Side-chain edits to a minibinder against Centromere protein V

A strand glycine, flanked by valine and cysteine, lay within the modeled binding site on Centromere protein V from Cocoseae. All structures and effects on binding were computed, and none was tested experimentally.

Target: MKRGWLYPIKPISSSRFVSNSSLLRMSVETVIHNGGCHCKRVRWQAEAPPSVVGCTCNCSNCSMRGSTHFVVPNDKFKLMEESEQFLTTYTFGTHSAKHIFCKVCGITSFYKQRGNPDGVAIVISCVDPGTLKHYEIKYFDGKGLLKI

Starting binder: GMKALLAKARRVLKSAPHMSPDTLRKRIAQLKKEREKEIEKHKKKMKKNKGGGDEAEEELESFMFKYLMIEQNLSQAEKVLAALELLQAAASQ

Predicted complex (target, then binder):
């Protein structure tokens, strides 16, 4: 493994967070969440708080995968370079959503949305134990927004 | 008790920017407005996709993505504001 990176967790007292105004710049506590697929050929890091807001939905794709996920900005997600060779992609409809999974074990541990280029969806059950302390789940009906 | 709540509030604020409650309230209001705009955009797009199918699911996934990014920012901002307000209330005693 030529580049098996794990970078240290950033100090709590500082992070690079940019907003629309200098008065709205926030530094909040974050940690590095490690995770990936079952066979560990796909590995990634996602920088997010230890407490996140996630969602699930009863639409056919989400329910058939049984997935609950939260989102991080693209610059807070890093895929291990060696993992790229084990990815394959499923798309449907207008092909804007990319459902990426490990071609060996079949697990979707993250995915990307072309129509929302700023973010990566992280599957909660694929986060390694120890860093995700709490999550709140928002529930969506496949036909629209459910009561929340 | 109260000592435990204050200690938790101070821990939350240790990593937060030095931002006034008024600035946080404005940011929270802006995020809530953005959330409502995304909900309205989603409702309009779903009317175009009344038959369901792949295009409706794709729109829902796009909306859920945007909604969650806003909700995560709201959750963090509200946590910081609650900690600030708790410490201010304690200092007033």
């Amino acid at each position: 493994m030529k580049r098996g990176w794990l970078y240290p967790i950033k100090p709590i007292s500082s992070s690079r967070f940019v907003s629309n105004s200098s008065l709205l710049r926030m530094s909040v506590e974050t940690v590095i969440h490690n995770g990936g697929c079952h066979c560990k050929r796909v590995r990634w890091q996602a920088e997010a708080p230890p407490s996140v807001v996630g969602c699930t939905c009863n639409c056919s794709n989400c329910s058939m995968r049984g997935s609950t996920h939260f989102v991080v900005p693209n610059d807070k997600f890093k895929l291990m370079e060696e993992s790229e060779q084990f990815l394959t992609t499923y798309t449907f409809g207008t092909h804007s959503a990319k459902h990426i999974f490990c071609k060996v074990c079949g697990i979707t541990s993250f995915y990307k949305q072309r129509g929302n280029p700023d973010g990566v969806a992280i599957v909660i059950s694929c986060v390694d134990p120890g860093t995700l302390k709490h999550y709140e789940i928002k529930y969506f009906d496949g036909k629209g927004l459910l009561k929340i | 008790g109260m000592k435990a709540l204050l200690a938790k509030a101070r821990r939350v604020l240790k990593s937060a920017p030095h931002m006034s409650p008024d600035t946080l309230r404005k940011r929270i209001a802006q995020l809530k407005k953005e959330r409502e705009k995304e909900i309205e955009k989603h409702k309009k797009k779903m009317k175009k996709n009344k038959g369901g199918g792949d295009e409706a699911e794709e729109e829902l996934e796009s909306f859920m993505f945007k909604y969650l990014m806003i909700e995560q920012n709201l959750s963090q901002a509200e946590k910081v504001l609650a900690a600030l307000e708790l410490l201010q209330a304690a200092a007033s005693q």

Each candidate was compared with the template, the best design so far, initially this 93-residue, three-helix binder. Edited positions belong to the binder, and their contact partners to the target.

Candidate 1. S to D at position 15 replaced a hydrogen bond donor to the S27 backbone; F to H at 65 replaced a ring lying against V71, Q113, N116 and G119–A121. The predicted hold on the target stayed as it was. In a shifted pose, the aspartate approached like-charged E29 and the histidine hydrogen-bonded to N116. New contacts with R114 may have offset lost packing.

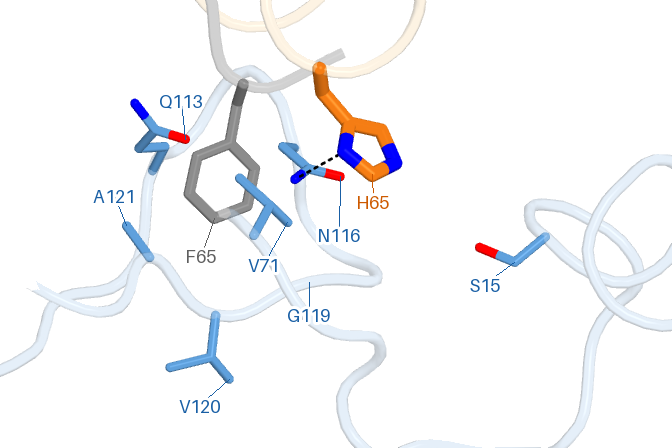
F to H at 65 near target V71 and N116, with the old side chain gray, the new orange and target residues blue. In every panel, a dashed line is a polar contact in that particular model; the text follows the consensus of the predictions, so the two can differ.

Candidate 2. L to E at 24 and Q to R at 72 altered residues that grazed M26 and contacted V52, respectively. The variant was predicted to be just as able to bind. The pose moved, the glutamate found no regular partner, and the arginine reached P73, suggesting room for a long side chain.

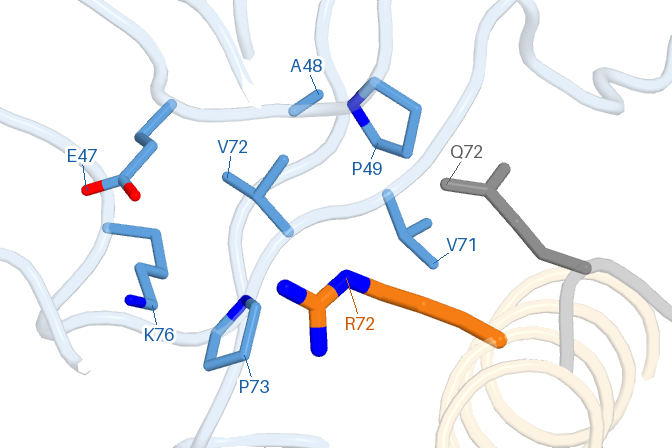
Q to R at 72, with target P49 and P73.

Candidate 3. L to F at 68 changed the residue covering V53, G54, C55 and V71; Q to D at 72 shortened the neighbor of V52. The binder ended up binding far worse in the prediction, without a reliable pose. A rigid ring may have fitted poorly against the strand, although the aspartate could have contributed.

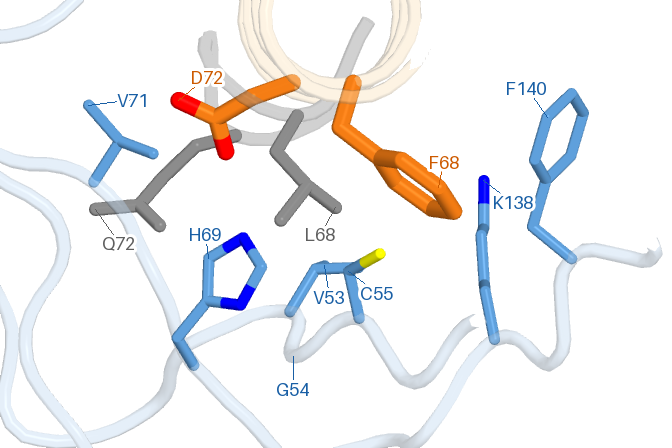
L to F at 68 and Q to D at 72, with target V53–C55 and V71.

Candidate 4. E to M at 71 affected a marginal contact with V53 and K138, and Q to M at 76 affected packing against V28 and P49. This binder was computed to be comparable to the template. Both methionines kept those partners, plausibly because they offered similar length and flexibility.

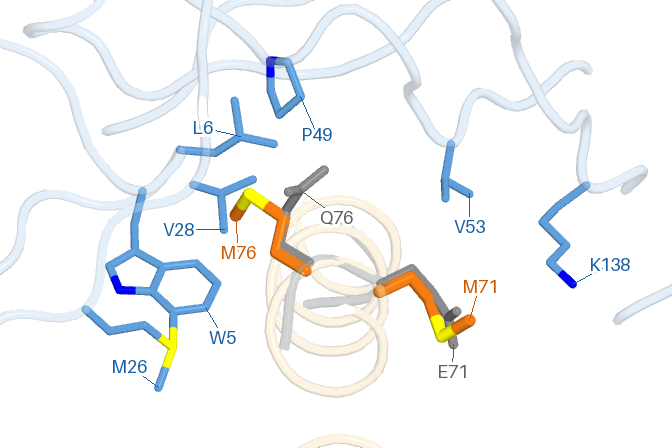
Methionine edits at 71 and 76, with target V28, P49, V53 and K138.

Candidate 5. D to I at 54 changed a residue against F92 and G93; E to T at 61 removed a carboxylate hydrogen-bonded to target N61 and H99. Predicted affinity was maintained. The isoleucine retained F92 and the threonine met Q113, so the original hydrogen bonds appeared dispensable.

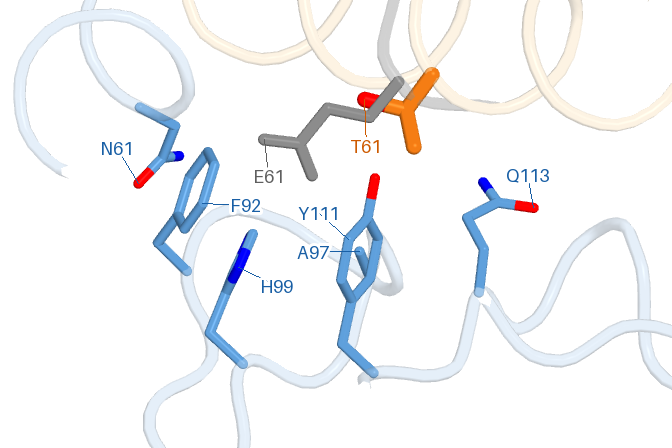
E to T at 61, with target N61, H99 and Q113.

Candidate 6. A to Y at 16, A to P at 77 and K to S at 79 replaced residues that brushed S27, M26 and S51, respectively. The modeled complex stayed about as stable. After a pose shift, the tyrosine lay against V28, the serine skimmed R25, M26 and V28, and the proline had no lasting partner. These positions seemed peripheral.

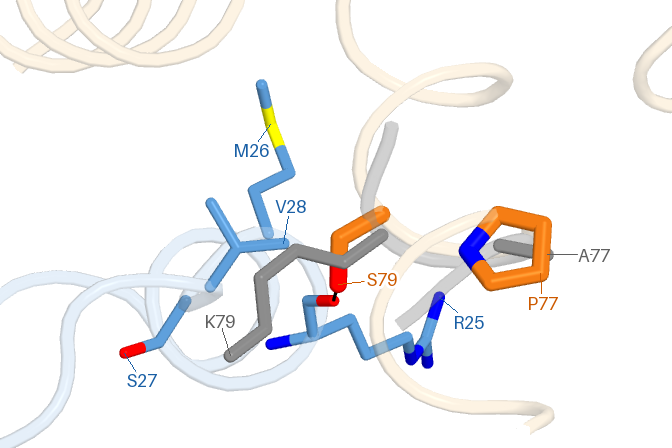
K to S at 79 and A to P at 77 near target R25–V28, with the old binder superposed on the new pose.

Candidate 7. F to Y at 65 added a hydroxyl to the ring beside V71, Q113 and N116; K to Q at 79 neutralized a residue grazing S51. The predicted grip was essentially unchanged. The binder shifted, the tyrosine kept V71 and N116, and the glutamine was unengaged. Position 65 apparently accepted different rings.

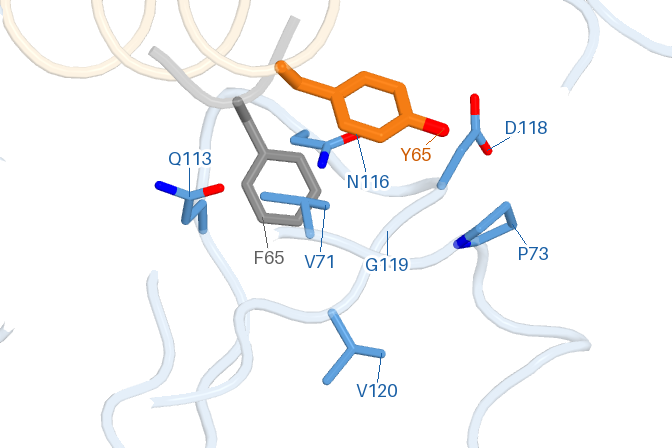
F to Y at 65, with target V71 and N116.

Candidate 8. L to N at 60 and Q to E at 72 changed the residues against G142 and V52. The variant was expected to bind equally well. The asparagine only skirted C57, C59 and G142, while the glutamate met P49. Binder Q76 gained a hydrogen bond to the V28 backbone, possibly compensating for reduced packing.

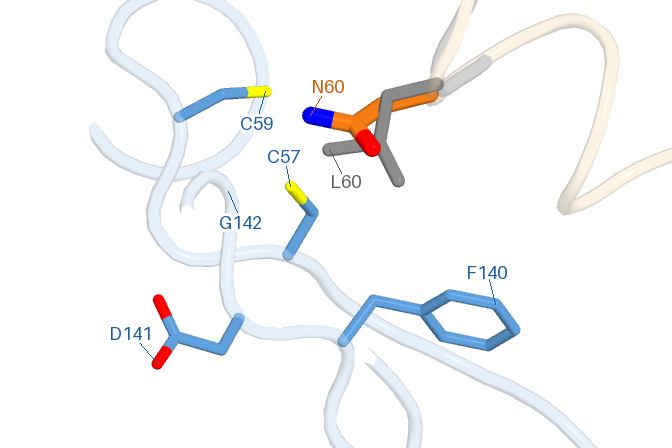
L to N at 60, with target C57, C59 and G142.

Candidate 9. D to L at 54 replaced the contact with F92 and G93, and A to N at 77 a faint one with M26. Predicted binding ended up about as before. In an altered pose, the leucine touched F92 and the asparagine nothing consistently. As with isoleucine, extra hydrophobicity beside F92 seemed to add little.

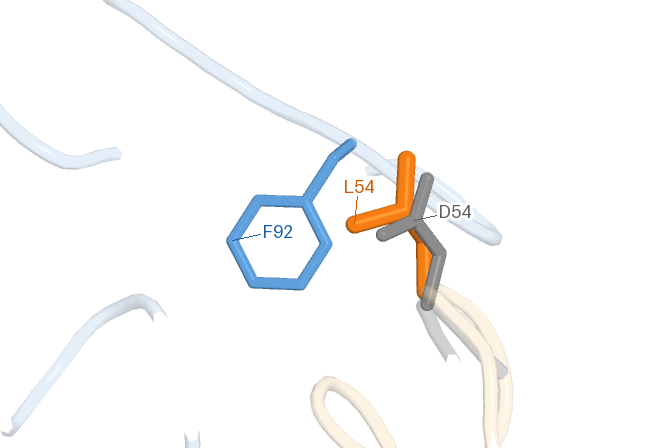
D to L at 54 beside target F92, with the old binder superposed on the new pose.

Candidate 10. L to Q at 24 changed a residue grazing M26, and E to R at 71 reversed a charge near V53 and K138. This binder was computed to be far weaker than the template, and could not be placed reliably. Since position 24 had tolerated glutamate, repulsion between the arginine and K138 was the likelier, though unproven, cause.

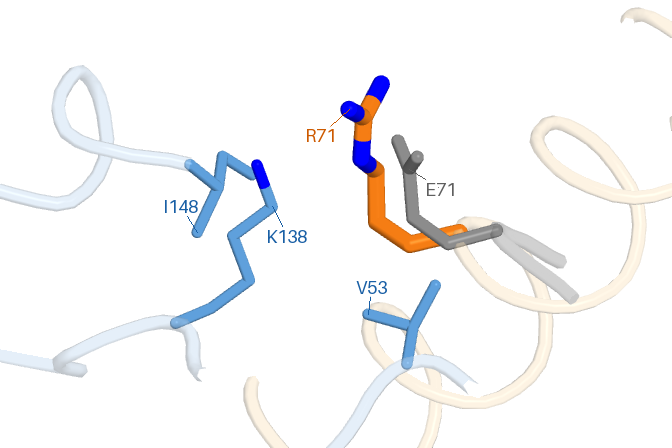
E to R at 71, with target V53 and K138.

Candidate 11. A to N at 16, P to M at 17 and M to F at 19 rebuilt the binder loop bordering M26 and S27. Modeled affinity held steady. Only the phenylalanine made persistent contacts, with R25 and M26, suggesting that this loop contributed little.

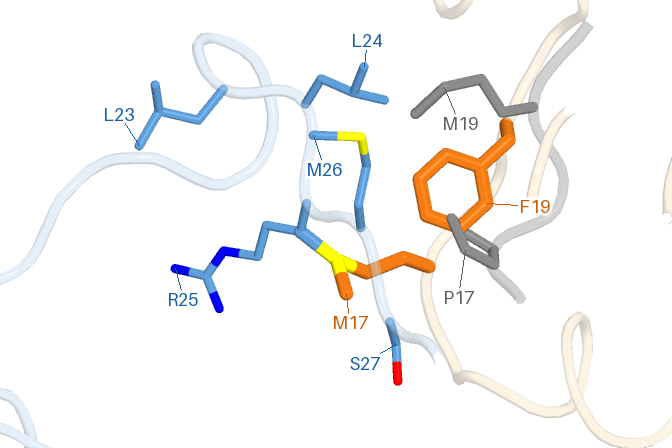
M to F at 19 and P to M at 17, with target R25–S27.

Candidate 12. P to T at 17, D to A at 54 and L to E at 68 replaced residues against M26–S27, F92–G93 and the patch around G54, respectively. The predicted complex weakened greatly, with no dependable pose. Positions 17 and 54 had accepted other edits, so burying a carboxylate on that nonpolar patch was the probable cost.

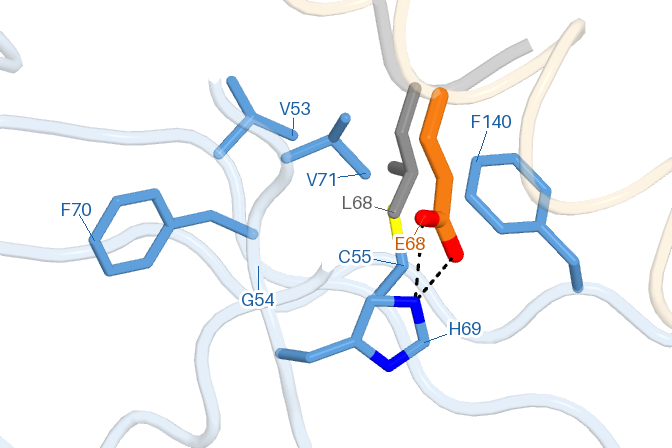
L to E at 68, with target V53–C55 and V71.

Candidate 13. E to L at 59 changed a residue without regular contacts, and S to R at 62 lengthened one grazing Q113. The predicted hold became tighter, and this candidate became the template. The leucine remained unengaged, whereas the arginine hydrogen-bonded to N116 and formed a salt bridge with D118. In the shifted pose, binder E58 also paired with R114. Complementary charges along this target loop probably helped.

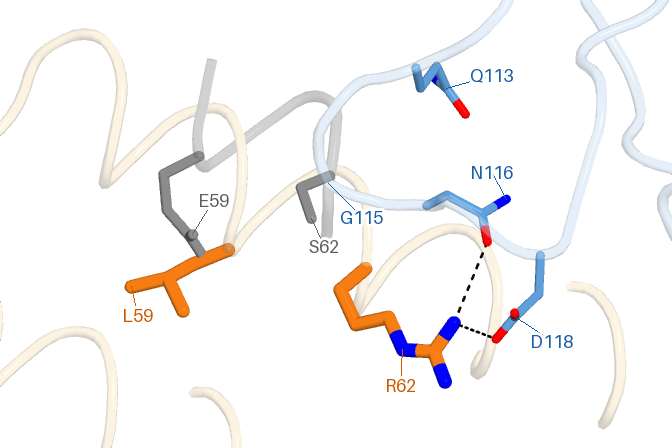
S to R at 62 and E to L at 59, with target N116 and D118.

Candidate 14. F to H at 63 replaced a ring against F140 and G144; L to K at 68 put a charge over V53–C55 and V71. The variant was predicted to be far less able to bind, and its placement was uncertain. Every replacement of binder L68 had now accompanied a large loss, suggesting a need for both its shape and its hydrophobicity, though none was tried alone.

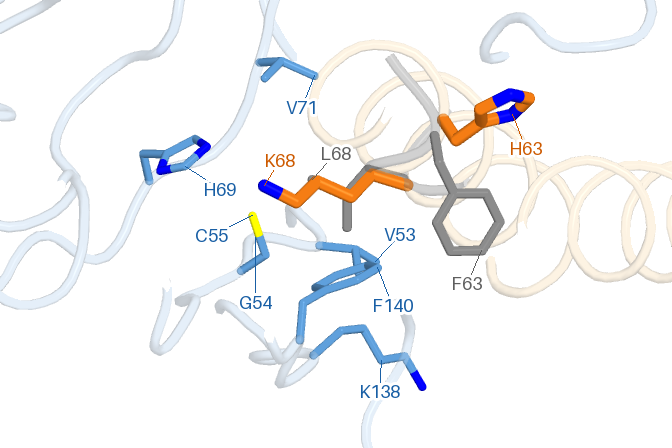
L to K at 68 and F to H at 63 near target G54, V71 and F140, superposed on the earlier pose.

Candidate 15. F to N at 65 removed the ring against V71 and N116, Q to M at 72 removed hydrogen bonds to the S51 and V53 backbones, and S to T at 75 enlarged a residue grazing E136. Predicted binding ended up worse. The asparagine hydrogen-bonded to Q113, the methionine contacted P49, V52 and V53, and the threonine remained marginal. Positions 65 and 68 both lost V71, and binder R62 lost its salt bridge, which together might explain the decline.

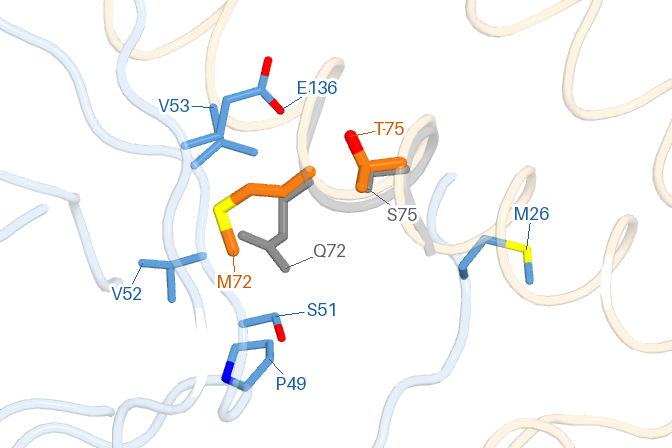
Q to M at 72 and S to T at 75, with target S51–V53 and E136.

Candidate 16. E to P at 71 and Q to I at 76 replaced residues that now rested against V53 and K138, and against V28, respectively. This binder was computed to be much weaker than the template, with no trustworthy pose. Proline, lacking a backbone amide hydrogen, may have distorted the third helix within the interface.

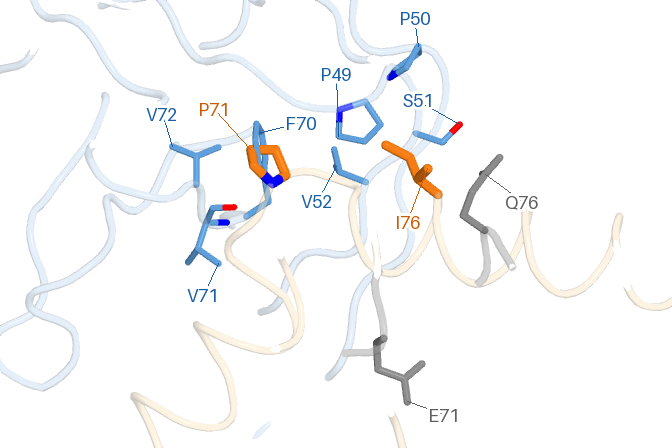
Q to I at 76 and E to P at 71 near target P49–V52, superposed on the earlier pose.

Candidate 17. E to N at 61 shortened a residue touching Q113 and hydrogen-bonded to the R114 and G115 backbones; M to Q at 64 replaced one against C57 and F140. Predicted affinity increased, and both edits were carried forward. The asparagine kept Q113 and R114. The glutamine lay against C55 and F140 and hydrogen-bonded to H69 and Q113, probably satisfying polar groups that methionine could not.

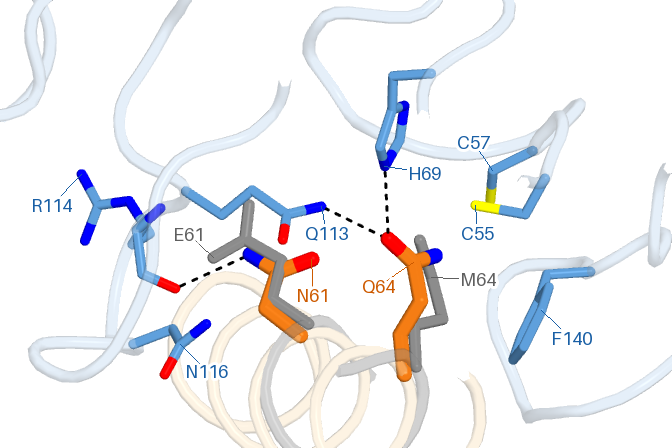
M to Q at 64 and E to N at 61, with target H69, Q113, R114 and F140.

Candidate 18. M to L at 19 and G to E at 53 changed residues then lacking regular partners; Q to N at 72 shortened one touching P49 and V52 and hydrogen-bonded to the S51 and V53 backbones. The modeled complex strengthened, and all three edits were kept. The leucine met M26, the asparagine packed against V53 and kept that backbone bond, and the glutamate stayed free. Binder K8 and R11 gained salt bridges with E29. These contacts, or better helix formation without glycine, could have helped.

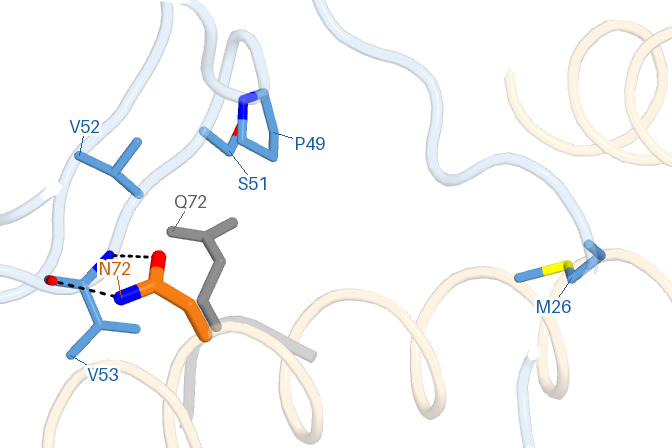
Q to N at 72, with target S51–V53.

Candidate 18 was the best design overall, with a confidently modeled interface and far better predicted binding than the start.

Final binder: GMKALLAKARRVLKSAPHLSPDTLRKRIAQLKKEREKEIEKHKKKMKKNKGGEDEAEELLNRFQFKYLMIENNLSQAEKVLAALELLQAAASQ

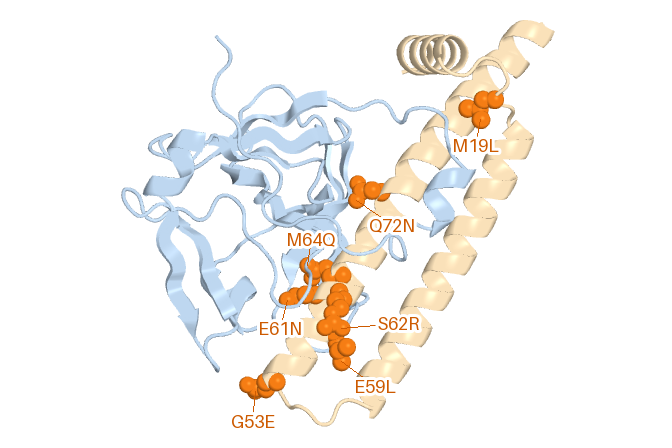
The final complex, with the target pale blue, the binder pale orange and side chains differing from the start as orange spheres.

The predictions favored an unbroken third helix with leucine at 68 over target V53–C55 and V71, a ring at 65 near target V71 and N116, and aromatics retained at 63 and 67 against target F140. Around this core, they favored amides at 64 for target H69 and Q113, at 61 for the target R114 backbone, and at 72 for the target V53 backbone. Arginine at 62 belonged to a favorable pair of edits, although it finally bonded to the target G115 backbone instead of D118. In the final model, acidic residues at 54 and 57 complemented target R114, and basic ones at 8 and 11 complemented target E29. The predictions disfavored candidates with charge or a ring at 68, arginine or proline at 71, or asparagine at 65, always alongside other edits.